Student: The target is a rhodanese domain-containing protein from Candidatus Thiomargarita nelsonii: MSKFCQRVVVLFLFASITACGGVKSDDLPEKQRTVLGLYLTAQEAYKLAKKGGNKIMFDVRTPAEAEKGSPRFAINVPILIREKEDNRVVFNTKFVPTIKEKLKKKGLNEQSVIIMISNEGKRSARAVNTLAKKEYQKVYNVVEGFIGWKKKNLPLSD

The starting binder is a nanobody: QVQLQESGGGLVQAGGSLRLSCAASRSTSNIDETNWYRQPPGMQRELVATIFSNGVTDYADSVKGRFTISRDRARNTVYLQMNSLKPEDTGVYYCNAERLSGRSGRDLDYWGQGTQVTVSS

Backbone model:
Amino acid sequence: MSKFCQRVVVLFLFASITACGGVKSDDLPEKQRTVLGLYLTAQEAYKLAKKGGNKIMFDVRTPAEAEKGSPRFAINVPILIREKEDNRVVFNTKFVPTIKEKLKKKGLNEQSVIIMISNEGKRSARAVNTLAKKEYQKVYNVVEGFIGWKKKNLPLSD
Amino acid sequence: QVQLQESGGGLVQAGGSLRLSCAASRSTSNIDETNWYRQPPGMQRELVATIFSNGVTDYADSVKGRFTISRDRARNTVYLQMNSLKPEDTGVYYCNAERLSGRSGRDLDYWGQGTQVTVSS
Repeated sequence: MSKFCQRVVVLFLFASITACGGVKSDDLPEKQRTVLGLYLTAQEAYKLAKKGGNKIMFDVRTPAEAEKGSPRFAINVPILIREKEDNRVVFNTKFVPTIKEKLKKKGLNEQSVIIMISNEGKRSARAVNTLAKKEYQKVYNVVEGFIGWKKKNLPLSD
Repeated sequence: QVQLQESGGGLVQAGGSLRLSCAASRSTSNIDETNWYRQPPGMQRELVATIFSNGVTDYADSVKGRFTISRDRARNTVYLQMNSLKPEDTGVYYCNAERLSGRSGRDLDYWGQGTQVTVSS
């Protein structure tokens, strides 16, 4: 799907910046697309989150999914939650306030690089678009999701 | 398996209204969200409106204030009320229902066949 050109450019800060064939919206199924058009492979997300600094990764899957295994460096903030009363899966109306709280605790803000990962890139695309409506501009969707993360044997959280 | 059938499309003059229906063949109690997409001529399909199982709704900016998504659980039907229609709203409208697995497996989703909406100037 995506090329490693961006990773090579990141590893060599002063390498000539060329138009690499990164993941583009037109190459994705519609449910993985975001209004910001910013995408990462699972490998790219891992390397970016590992650098730390002005970056943060959120796992937007349910807490139950995250407990069974989650990407290393990700903080679980679910976009959908399971209601106790009838066990249905519903939209988490506290999603944006919770993201803001987690950013603040890390000394980050709306201008920070935010990486969203879900199971297969769909819920995370929704999460990106939710933040975009609140004027966030540097929010990336991990298009391969946690399925891709595991397929590449990337590190998990304990 | 859930089968979705759209209806209510047609030809309408600009400024007019249409109501689309998406009828499901079975109970949708385990469906987490229902979406309307549209495919304008020569363009890729785009999300128009969403209704979640808890009744929360969301809209594309291009249709906000003009379109309303709603649900009748007794009839297993989701509606899209389209008011103040513009020629830009022309396209094939698709109903989509999604059930999240809640596990590492793939989510399940279902698509209707689509219904044509043509808005003449």

Both chains are numbered sequentially, without antibody numbering. How does the binder sit?

Tutor: It has no reliable placement on the target. Every structure and effect here is a computer prediction, with no lab measurement behind it.

Student: What does N54W in the binder's CDR2 do?

Tutor: It is expected to hurt. Neither the small, polar asparagine nor the bulky tryptophan gives a dependable pose, so contacts cannot explain why. The starting design stays.

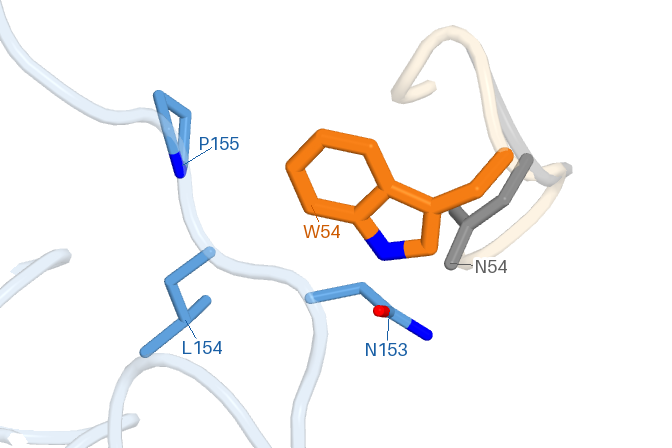
N54W near target N153, L154 and P155, with the old binder laid onto the new pose, the old side chain gray, the new one orange and target residues blue. Each close-up shows one of several predicted models, with close polar atoms joined by dashes; some don't hold up in repeat predictions, and the text doesn't count them.

Student: And D32Y in CDR1?

Tutor: This mutation is expected to help greatly, and gives the best design so far. The binder now has a defined pose, with Y32 against target strand residues L80 and V89. An aromatic ring probably suits that hydrophobic patch better than a charged aspartate.

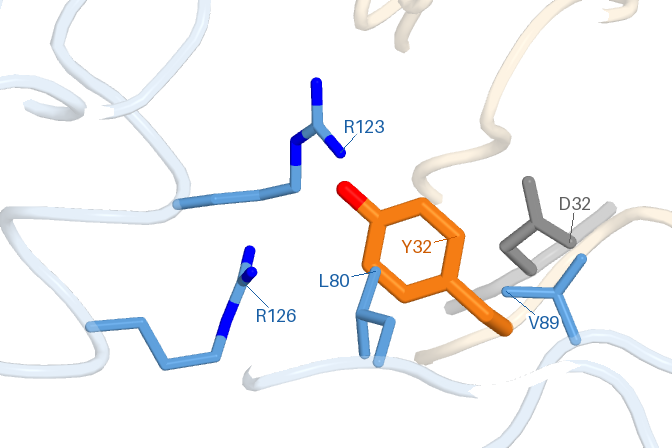
D32Y with target L80, V89, R123 and R126.

Student: With Y32 in place, what about N54S?

Tutor: It is expected to hurt, so N54 stays. The asparagine rests against target V90 and hydrogen-bonds to the backbone of target F91, while serine only grazes target R88 and V90. Serine may be too short. CDR1 gains contacts, but binder W111 loses target E30.

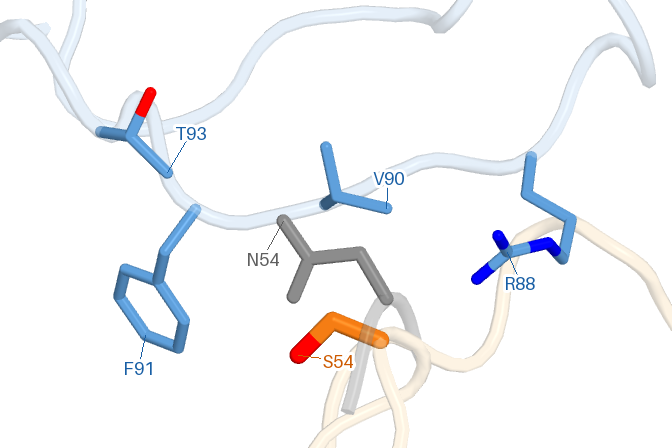
N54S with target R88, V90, F91 and T93.

Student: Suppose CDR2 takes F52L and N54Q together?

Tutor: Little change is expected, and neither is kept. Leucine retains the phenylalanine's contact with target F91 but loses target R126. Glutamine gives up the backbone hydrogen bond yet still lies against target V90. That hints that the V90 packing matters, though the pairing blurs each mutation's effect.

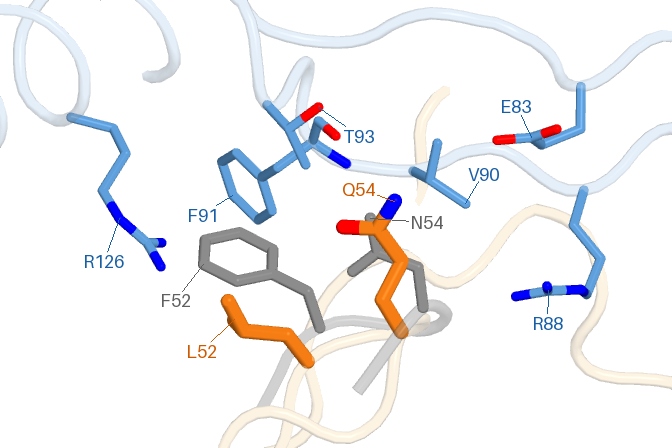
F52L and N54Q with target residues including V90, F91 and R126.

Student: How does N54D fare?

Tutor: This mutant is expected to hurt and is dropped. Aspartate loses both asparagine contacts and merely brushes target R88. As with serine, new CDR1 contacts do not compensate. A charge may be unwelcome beside the target's hydrophobic V90.

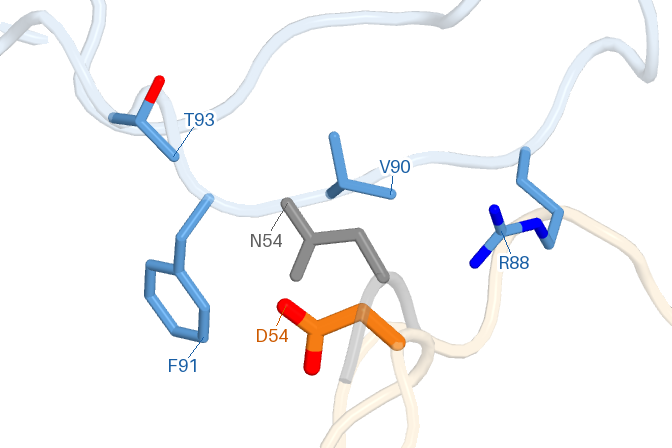
N54D with target R88, V90, F91 and T93.

Student: What about R103Y in CDR3?

Tutor: It should make little difference, so R103 remains. The arginine sits near the like charge of target K68, which tyrosine hardly reaches. Removing that possible repulsion brings no clear gain, even with binder Y37 now meeting target E30.

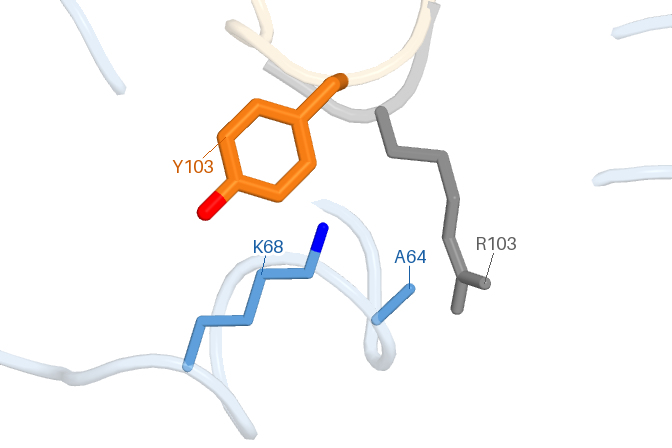
R103Y with target A64 and K68.

Student: And G105R, in the same loop?

Tutor: It is expected to hurt badly, and glycine stays. The G105 backbone hydrogen-bonds to target N119 and R123, whereas the mutant has no trustworthy pose. A long, positive side chain may crowd this spot or repel target K122 and R123.

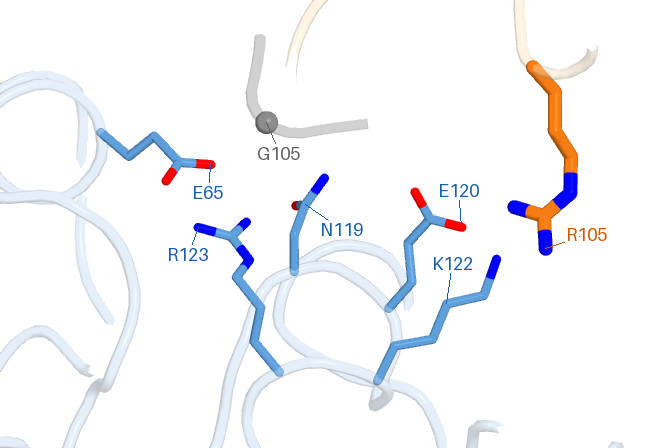
G105R laid onto the earlier design's pose, with target E65, N119, E120, K122 and R123.

Student: What happens with L100V, also in CDR3?

Tutor: This too is expected to hurt severely and is discarded. Leucine leans on R123 in a target helix, and with valine the whole placement becomes uncertain. The shorter, beta-branched side chain may lose that reach or reshape the loop.

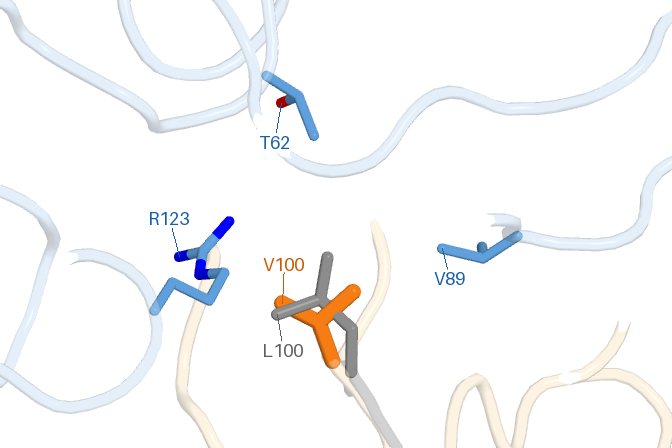
L100V with target T62, V89 and R123.

Student: What about R103P with L108Y in CDR3?

Tutor: The pair is expected to be neutral and is not carried forward. Proline removes the positive charge near target K68 and only skims that residue and target E65. Position 108 makes no lasting contact either way. Binder V56 gains target F91, perhaps offsetting contacts lost by binder D107 and W111.

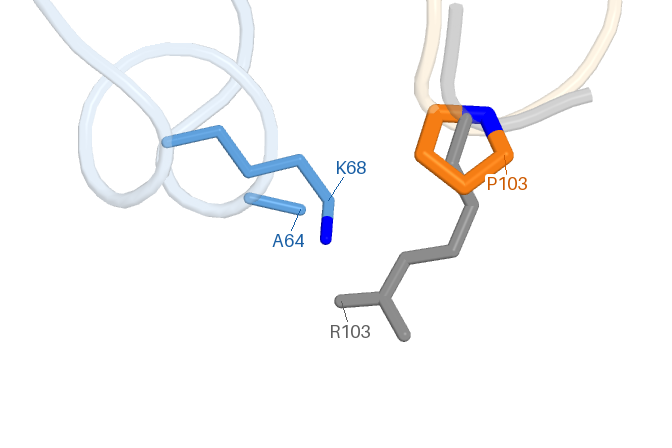
R103P with target A64 and K68.

Student: Back in CDR1, what does T28N do?

Tutor: It is expected to help, and joins the best design so far. Neither side chain steadily touches the target, but the neighbors gain contacts. Binder S29 lies against target R88 and forms a backbone-to-backbone hydrogen bond with target V89, while binder N30 hydrogen-bonds to target R82. The effect is probably indirect, through loop shape.

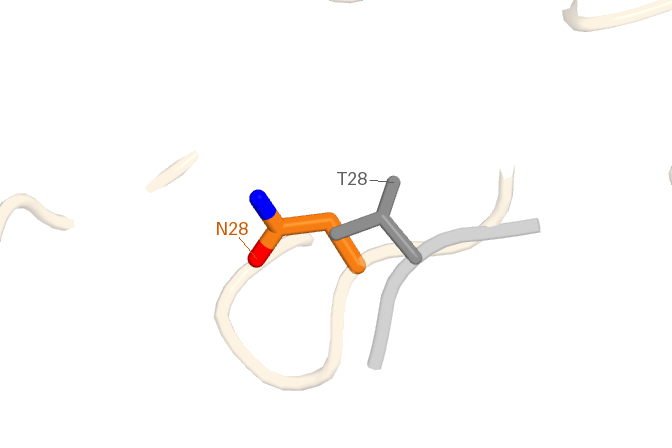
T28N, with no target residue close enough to draw.

Student: And E98A in CDR3?

Tutor: It is also expected to help, and is kept. Glutamate forms a salt bridge with target K31, which alanine scarcely touches. However, binder D109 now packs against that lysine and forms a salt bridge with target K122. Removing one acid may let another settle into a better position.

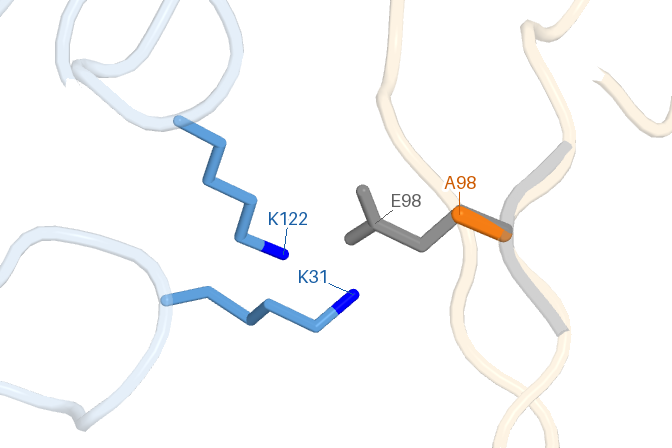
E98A with target K31 and K122.

Student: What about E33Q in CDR1?

Tutor: That one is expected to hurt, so E33 stays. Its salt bridges to target K31 and R126 shrink to a hydrogen bond with R126, and binder S29, N30 and D109 lose packing. The negative charge seems important between these basic residues.

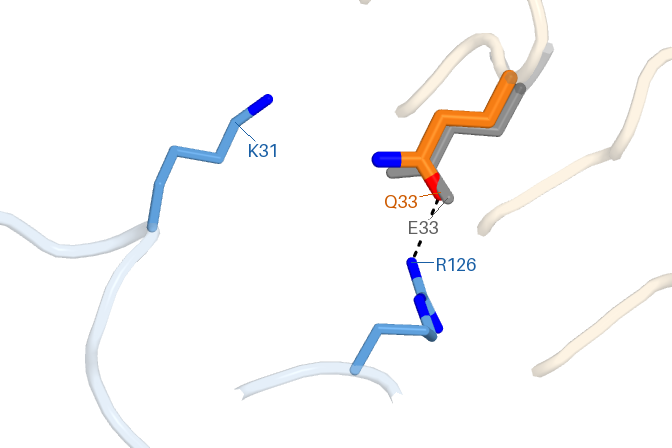
E33Q with target K31 and R126.

Student: How do S29L in CDR1 and V56I in CDR2 fare together?

Tutor: They are expected to hurt a great deal, and both are dropped. Leucine loses the serine's contacts with target R88 and V89. The pose shifts, pulling binder N30 off target R82 and V89, and binder Y32 off target L80. Position 56 touches only lightly before and after, so S29L is the likelier cause, but no mutant isolates it.

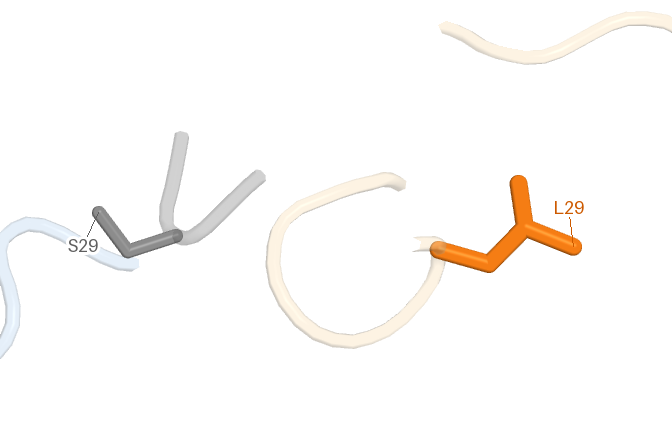
S29L, with the old binder laid onto the new pose and no target residue close enough to draw.

Student: What about T34I in CDR1 with G55D in CDR2?

Tutor: Together they are expected to help, making this the best design so far. Neither position holds a steady target contact before or after. Binder V56 gains packing on target F91, while binder N30 loses it on target V89. These contacts do not really explain the gain, and neither mutation can be credited alone.

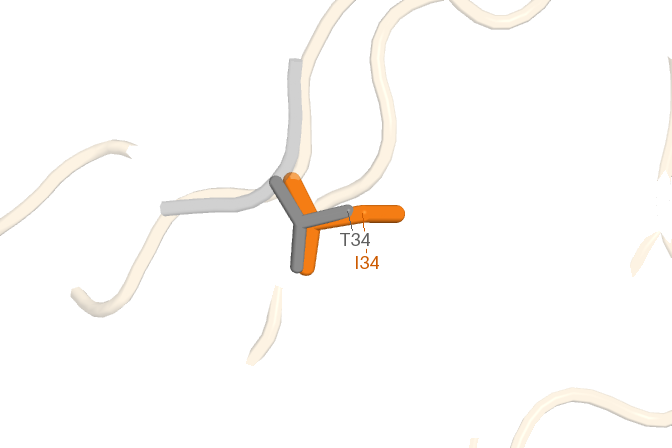
T34I, with no target residue near enough to show.

Student: And E33V in CDR1 with S104T in CDR3?

Tutor: This pair is expected to hurt greatly and is rejected. Beforehand, E33 bridges target K31 and R126, and S104 just brushes target N119. Afterward, there is no reliable pose. Losing the acid would fit the E33Q result, although threonine may contribute.

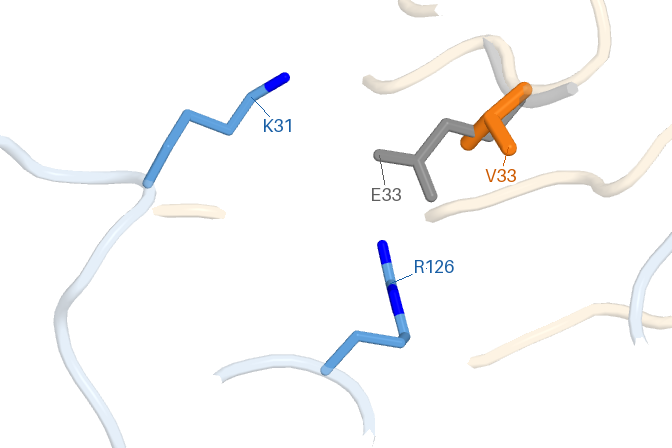
E33V laid onto the earlier design's pose, with target K31 and R126.

Student: Which design is best overall?

Tutor: The one carrying T28N, D32Y, T34I, G55D and E98A, which is predicted to be far better than the start and has a confidently modelled interface: QVQLQESGGGLVQAGGSLRLSCAASRSNSNIYEINWYRQPPGMQRELVATIFSNDVTDYADSVKGRFTISRDRARNTVYLQMNSLKPEDTGVYYCNAARLSGRSGRDLDYWGQGTQVTVSS

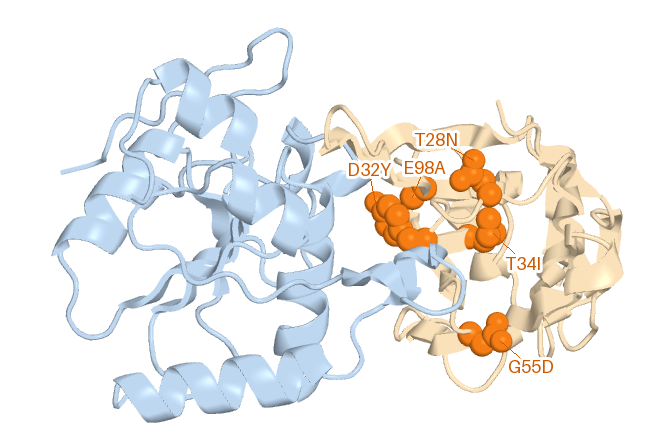
The whole final complex, with the target pale blue, the binder pale orange and side chains that differ from the start as orange spheres.

Student: So what does this target want from a binder?

Tutor: Along the target's strands, the predictions favor an aromatic binder residue at 32 against L80 and V89, and a small S29 pairing with the V89 backbone. Binder N54 supplies a neutral amide against target V90, while binder F52 and V56 cover target F91.

For the target's basic residues, they favor well-placed acids: binder E33 against K31 and R126, binder D58 against R126 and K133, binder D107 against R123, and binder D109 against K31 and K122. Binder R45 and R106 answer target E30 and E120. Not every salt bridge is worth keeping, since alanine is preferred at binder position 98. Away from direct contact, they favor binder N28 and the I34 and D55 pair.

They argue against removing the binder's charge at 33, putting serine or aspartate at 54, shortening L100 to valine, replacing G105 with arginine, or combining S29L with V56I.